User: This nanobody is designed against a bacterial DUF4357 domain-containing protein. How does it sit?

Target: MRNGQGIYANYKGRTYQAAVYSTGIIRLRGKKYLTPTAAAMSIVDSRTRNGWTFWMYKDGKGNLVPLKKLRK

Starting nanobody: QVKLQESGGGLVQPGESLTLSCAVSVRIFSILSMGWYRQAPGKQREMVASINSDGYADYLDSVKGRFTVSRDNTKNTVKLQMNSLKPEDTAIYYCNAVDLRSNRLREYWGQGTQVTVSS

The two are predicted to dock like this:
Amino acid sequence: MRNGQGIYANYKGRTYQAAVYSTGIIRLRGKKYLTPTAAAMSIVDSRTRNGWTFWMYKDGKGNLVPLKKLRK
Amino acid sequence: QVKLQESGGGLVQPGESLTLSCAVSVRIFSILSMGWYRQAPGKQREMVASINSDGYADYLDSVKGRFTVSRDNTKNTVKLQMNSLKPEDTAIYYCNAVDLRSNRLREYWGQGTQVTVSS
């Protein structure tokens, strides 16, 4: 994944865009988050949300895939 | 069709300011995530600033405090105020809109506007 790669989510009809660094740090709405779940929890109004499935990215083929596809 | 058109680029000296504007022709502007990207020759395109549909903005560390992004949902415009410009800010600046509804990512890009800060 490129440094500053865009990641995306839809929540309650709105599209959110964030950037992820090669270090795994996520920049969202003026704050930095160490994990995708922490970033997701800043948006959602529930107690938990799995950030690795909440955030999506565009892979090299142009397909929209969950961020978890980068793990392993 | 969604059209994004940037304006406001130009040649400036270090320390000067520019305001970029992006006019967006779409009915769903208020639910889009809007952003400004830049790409210098030989470098990867990077997100400089974004402003989500909730009005909250985010900035690349190197421009934080100098650049301000804003959106006007009644005029369907996004602006990037760039103050204290430096030669390293020289790039083509692109307006971007993102719509992720129905599990389909739609990305819209403008043609870009050149910003050149003399060294």

Advisor: All structures and binding outcomes here are predictions from modeled interfaces, not measurements. Numbering is sequential along each chain, with no antibody scheme.

CDR1 pairs backbone to backbone with the target's strand at Thr15. CDR2 lies along target Arg14, Tyr16 and Arg27 to Gly30, while CDR3 covers target Tyr8, Lys58 and Leu64.

User: What does the nanobody mutation N52F do?

Advisor: Asn52 in CDR2 rests on target Tyr16 and hydrogen-bonds to the backbone of target Gln17. The mutation is predicted to impair binding. No reliable pose emerges, but phenylalanine cannot make that side-chain bond.

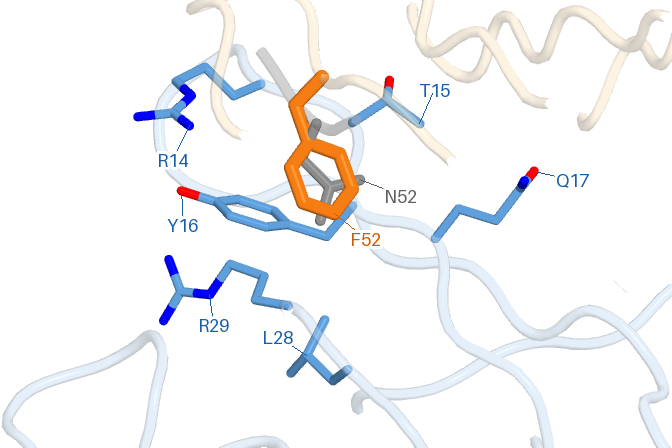
N52F near target Tyr16 and Gln17, with the old side chain gray, the new one orange and target residues blue. Here and below, any dashes link polar atoms that lie close in one sampled model; the description keeps to bonds found in a majority of the models.

User: Is D54N any different?

Advisor: Asp54 in CDR2 touches target Tyr16 and forms a salt bridge with target Arg29. Predicted affinity falls. The pose is uncertain, though asparagine's similar shape suggests the missing charge is responsible.

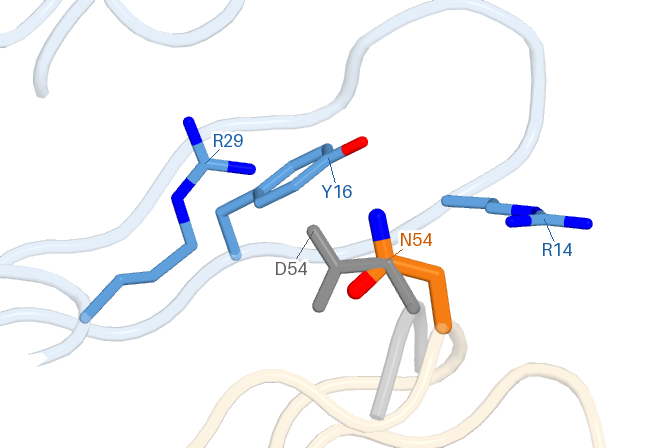
D54N beside target Tyr16 and Arg29.

User: What about Y56F with R101G?

Advisor: Tyr56 in CDR2 leans on target Arg29, and Arg101 in CDR3 grazes target Asn10. Predicted binding is about unchanged. Both contacts persist, although framework Asp61 loses its salt bridge to target Lys32. The tyrosine hydroxyl seems dispensable.

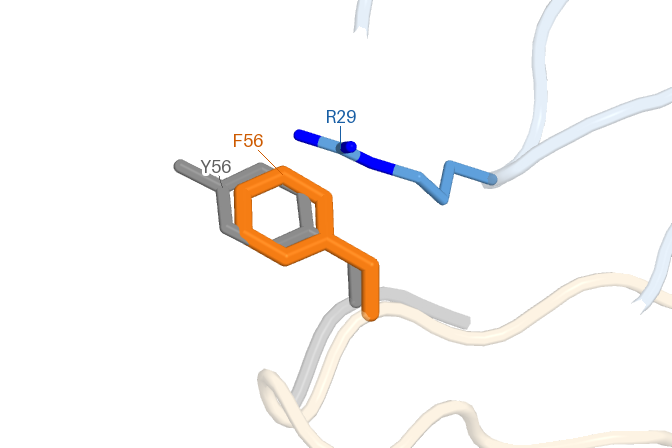
Y56F beside target Arg29.

User: And D58S?

Advisor: Asp58 in CDR2 lies along target Arg27 to Arg29, pairing with Arg27's charge and bonding to target Gly30's backbone. Serine is predicted to impair binding. Its placement is unresolved, but a short, neutral side chain probably suits this basic patch less well.

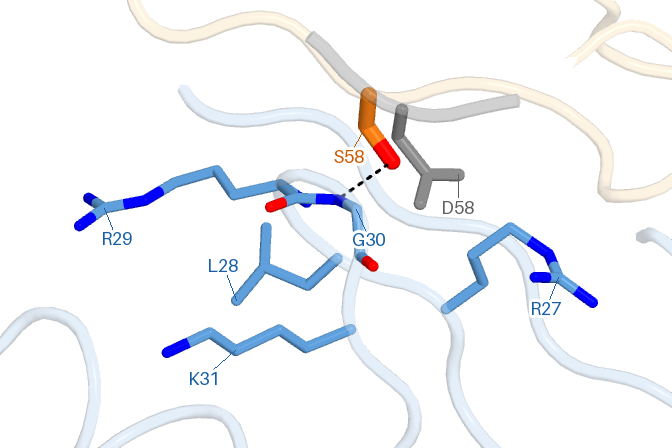
D58S among target Arg27, Leu28, Arg29 and Gly30.

User: How does S33Q fare?

Advisor: Ser33 in CDR1 sits against target Thr15 and hydrogen-bonds to target Gln17. Predicted affinity drops. There is no dependable pose, but glutamine may be too long to fit so near the strand.

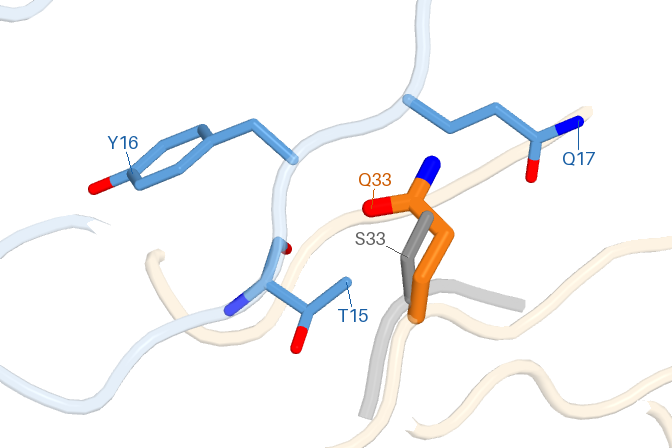
S33Q near target Thr15 and Gln17.

User: Suppose Y59H and V98I come together.

Advisor: Tyr59 in CDR2 bonds through its backbone to target Arg27, while Val98 in CDR3 contacts target Tyr8 and Thr15. Predicted affinity holds steady. The new residues keep these contacts, plausibly because one uses only backbone and the other remains branched and hydrophobic. Added hydrogen bonds elsewhere bring no clear gain.

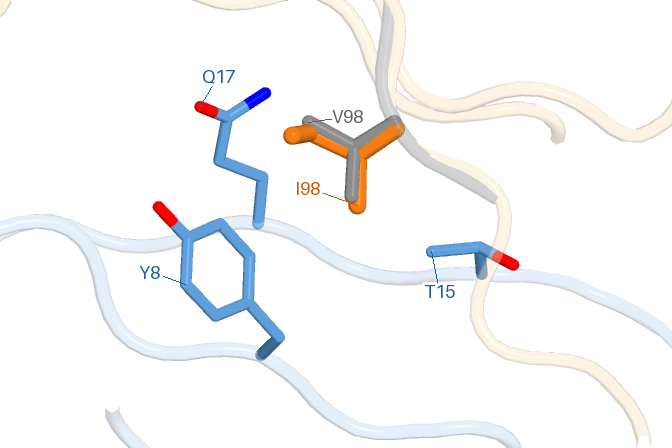
V98I beside target Tyr8 and Thr15.

User: What happens with N96H?

Advisor: Asn96 in CDR3 only brushes target Gln17. Predicted binding stays much the same, though the pose is too uncertain to show that histidine fits. The starting design remains the parent sequence.

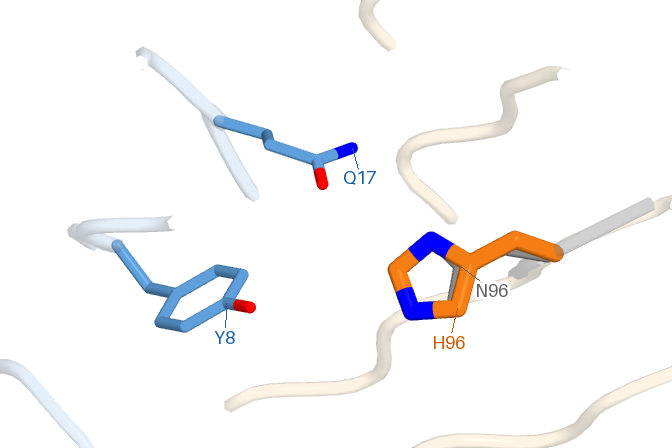
N96H near target Tyr8 and Gln17.

User: What about Y56P?

Advisor: This replaces the ring resting on target Arg29. It is predicted to improve binding and enters the parent sequence. Proline keeps that contact, while nanobody Asp54 gains a hydrogen bond to target Tyr16 and Ser33 one to target Gln17's backbone. Nanobody Leu100 loses its bond to target Asn10. Proline may stiffen CDR2 in a useful shape.

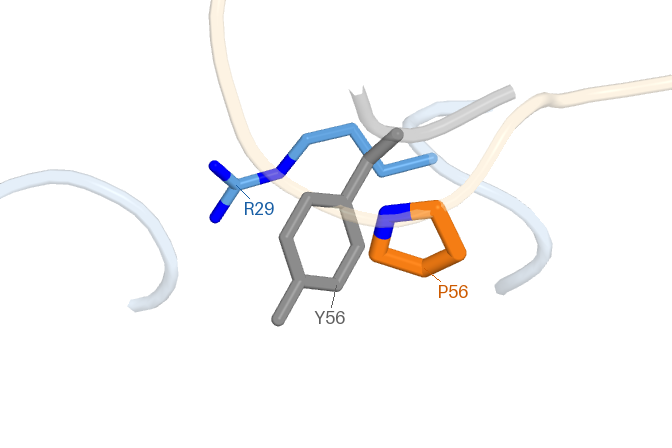
Y56P beside target Arg29.

User: On that parent, what do I31Q and N52T do?

Advisor: Ile31 in CDR1 contacts target Arg14 and pairs with target Thr15's backbone; Asn52 bonds to target Gln17's backbone. Predicted affinity falls. Gln31 barely reaches the strand, and Thr52 still touches target Tyr16 but lacks the bond. Either loss could be responsible.

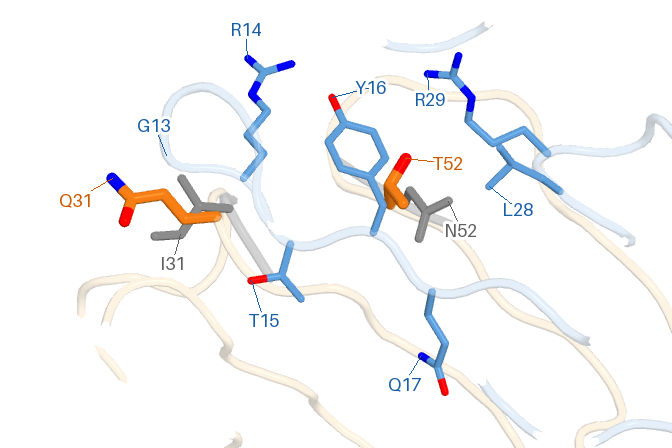
I31Q and N52T along target Gly13 to Gln17.

User: And E107Y?

Advisor: Glu107 in CDR3 hydrogen-bonds to target Tyr8 and forms a salt bridge with target Lys58. This variant is predicted to impair binding. Tyrosine merely rests against the lysine, apparently a poor trade for the polar pairings.

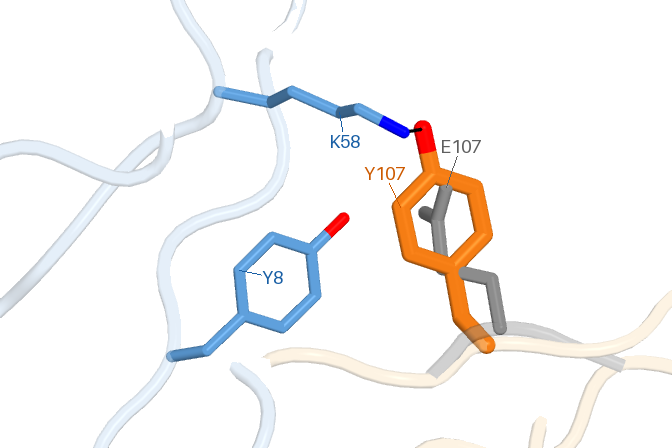
E107Y beside target Tyr8 and Lys58.

User: How do D99R and R101F fare together?

Advisor: Both sit in CDR3, where Asp99 skims target Thr15 and Arg101 skims target Asn10, Gly13 and Thr15. Predicted affinity rises, and both join the parent sequence. Arg99 still hardly touches the target and Phe101 makes no lasting contact, so the contacts do not explain the gain, and neither mutation can be credited alone.

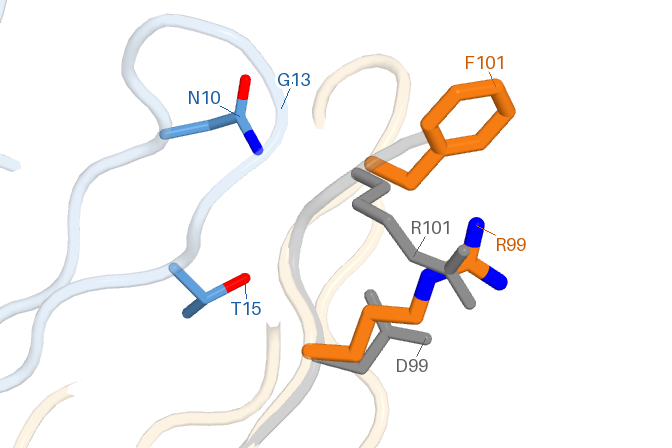
D99R and R101F near target Asn10, Gly13 and Thr15.

User: What does L100Y do?

Advisor: Leu100 in CDR3 nestles against target Tyr8, Ala9 and Asn10, its backbone bonded to target Thr15. Tyrosine is predicted to impair binding. It keeps these contacts and also reaches target Met56 and Leu64, so wider contact is not enough. An aromatic ring may fit less comfortably than leucine.

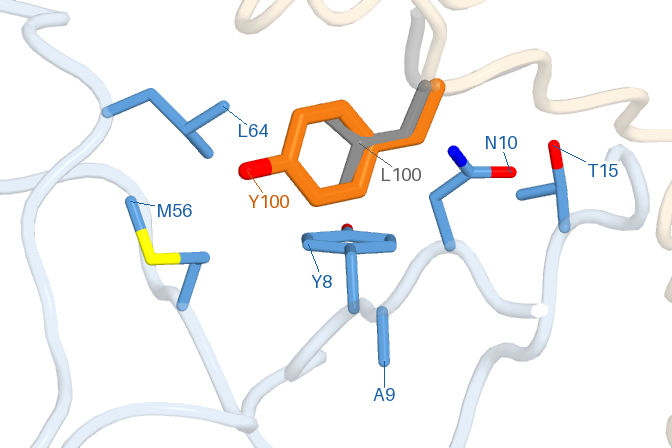
L100Y among target Tyr8, Asn10, Met56 and Leu64.

User: And S50Q?

Advisor: Ser50 in CDR2 scarcely reaches target Gln17. The mutation is predicted to improve binding and is carried forward. Glutamine now lies against that residue, probably filling a gap. Nanobody Met47 trades its contact there for a backbone bond to target Asn3, and Asp58 gains a bond to target Arg29's backbone.

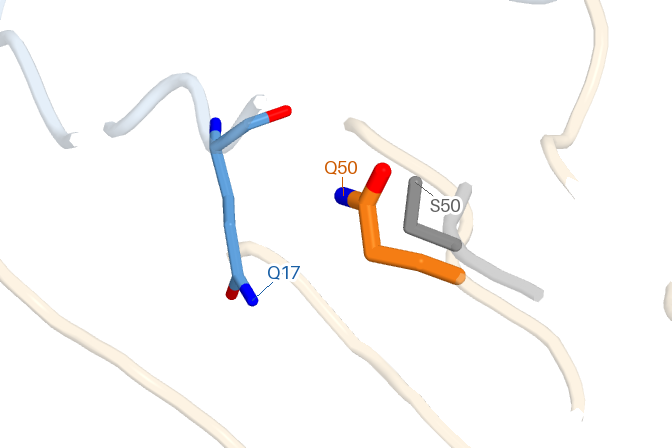
S50Q beside target Gln17.

User: What about S30L with S53Y?

Advisor: Both serines hydrogen-bond to target Arg14, Ser30 in CDR1 through its backbone and Ser53 in CDR2 while also resting against it. Predicted affinity falls sharply. No trustworthy pose results; the larger side chains may crowd the arginine, but their effects cannot be separated.

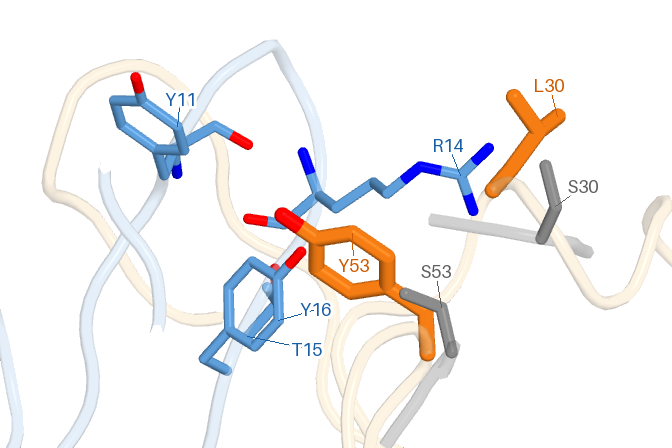
S30L and S53Y, overlaid on the parent's pose, near target Arg14 and Tyr16.

User: Does G55L matter?

Advisor: Gly55 in CDR2 only grazes target Arg29. Leucine is predicted to impair binding severely. It finds no stable target contact, and nanobody Met47's bond to target Asn3 disappears. The loop may need a backbone turn that glycine adopts more easily.

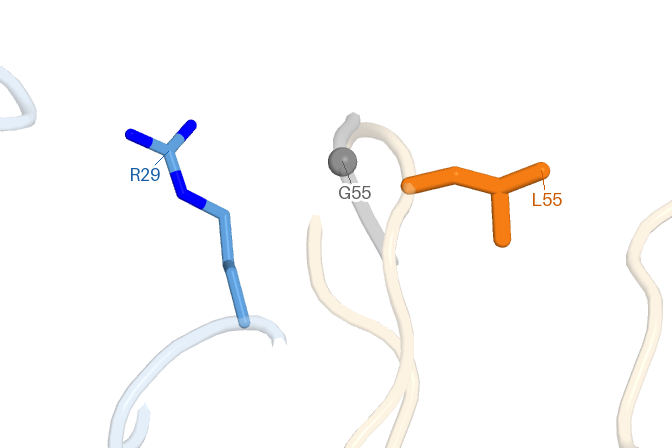
G55L near target Arg29.

User: What if L100F is paired with L105F?

Advisor: These CDR3 leucines share target Tyr8 and Leu64, with Leu100 also on target Ala9 and Asn10, and Leu105 on target Lys58. Predicted affinity drops steeply. Phe100 withdraws from Tyr8, Ala9 and Leu64, while Phe105 spreads into that space and leaves Lys58. The rings may compete for one patch.

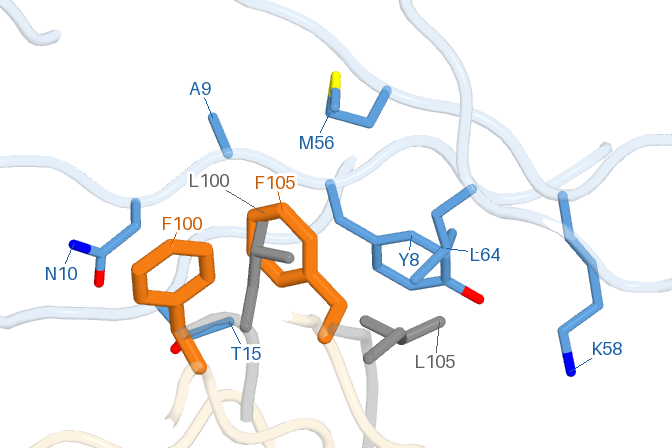
L100F and L105F around target Tyr8, Asn10, Lys58 and Leu64.

User: And S33L?

Advisor: Ser33 still touches target Thr15 and hydrogen-bonds to target Gln17. Predicted affinity falls a long way. Leucine contacts both without the bond, and nanobody Ser30 loses its bond to target Arg14, although Gln50 gains one to Gln17. As with glutamine, extra bulk is a likely problem.

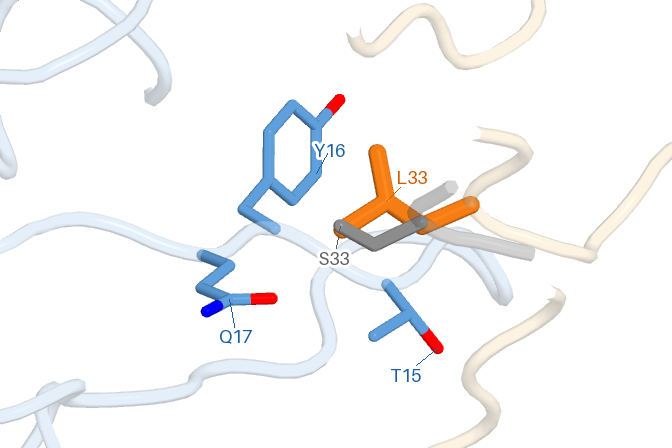
S33L beside target Thr15 and Gln17.

User: Which design comes out best?

Advisor: The one carrying S50Q, Y56P, D99R and R101F. It is predicted to bind far better than the start, with a confidently modeled interface.

Final nanobody: QVKLQESGGGLVQPGESLTLSCAVSVRIFSILSMGWYRQAPGKQREMVAQINSDGPADYLDSVKGRFTVSRDNTKNTVKLQMNSLKPEDTAIYYCNAVRLFSNRLREYWGQGTQVTVSS

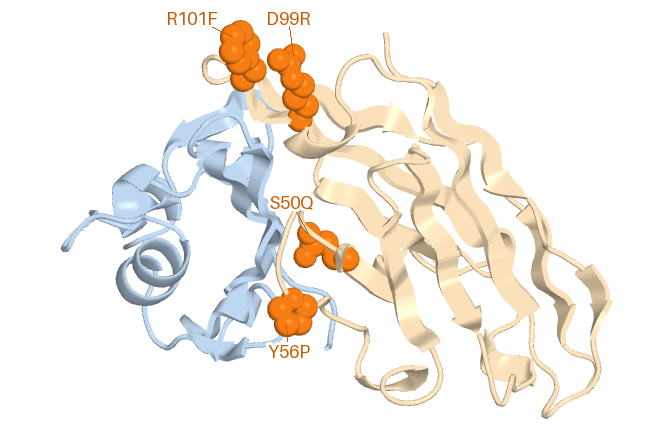
The final complex, with the target pale blue, the nanobody pale orange and side chains that differ from the start as orange spheres.

User: So what does this target want from a binder?

Advisor: Along the target strand from Arg14 to Gln17, the predictions favor backbone pairing by nanobody Ile31, small polar Ser33, hydrogen-bonding Asn52 and the longer reach of Gln50. Ser30 and Ser53 are best left small, though they were only changed together.

They also favor acidic nanobody residues facing the target's positive charges: Asp54 at Arg29, Asp58 near Arg27 and Glu107 at Lys58. CDR2 does best with Gly55 and Pro56. The patch around target Tyr8 and Leu64 suits aliphatic nanobody residues, namely Leu100, Leu105 and valine or isoleucine at 98. Nanobody Arg99 and Phe101 are favored as a pair, for unclear reasons.

The predictions argue against neutralizing those acids, enlarging nanobody positions 33 or 55, or putting aromatic rings at 52 or 100, even where a ring touches more of the target.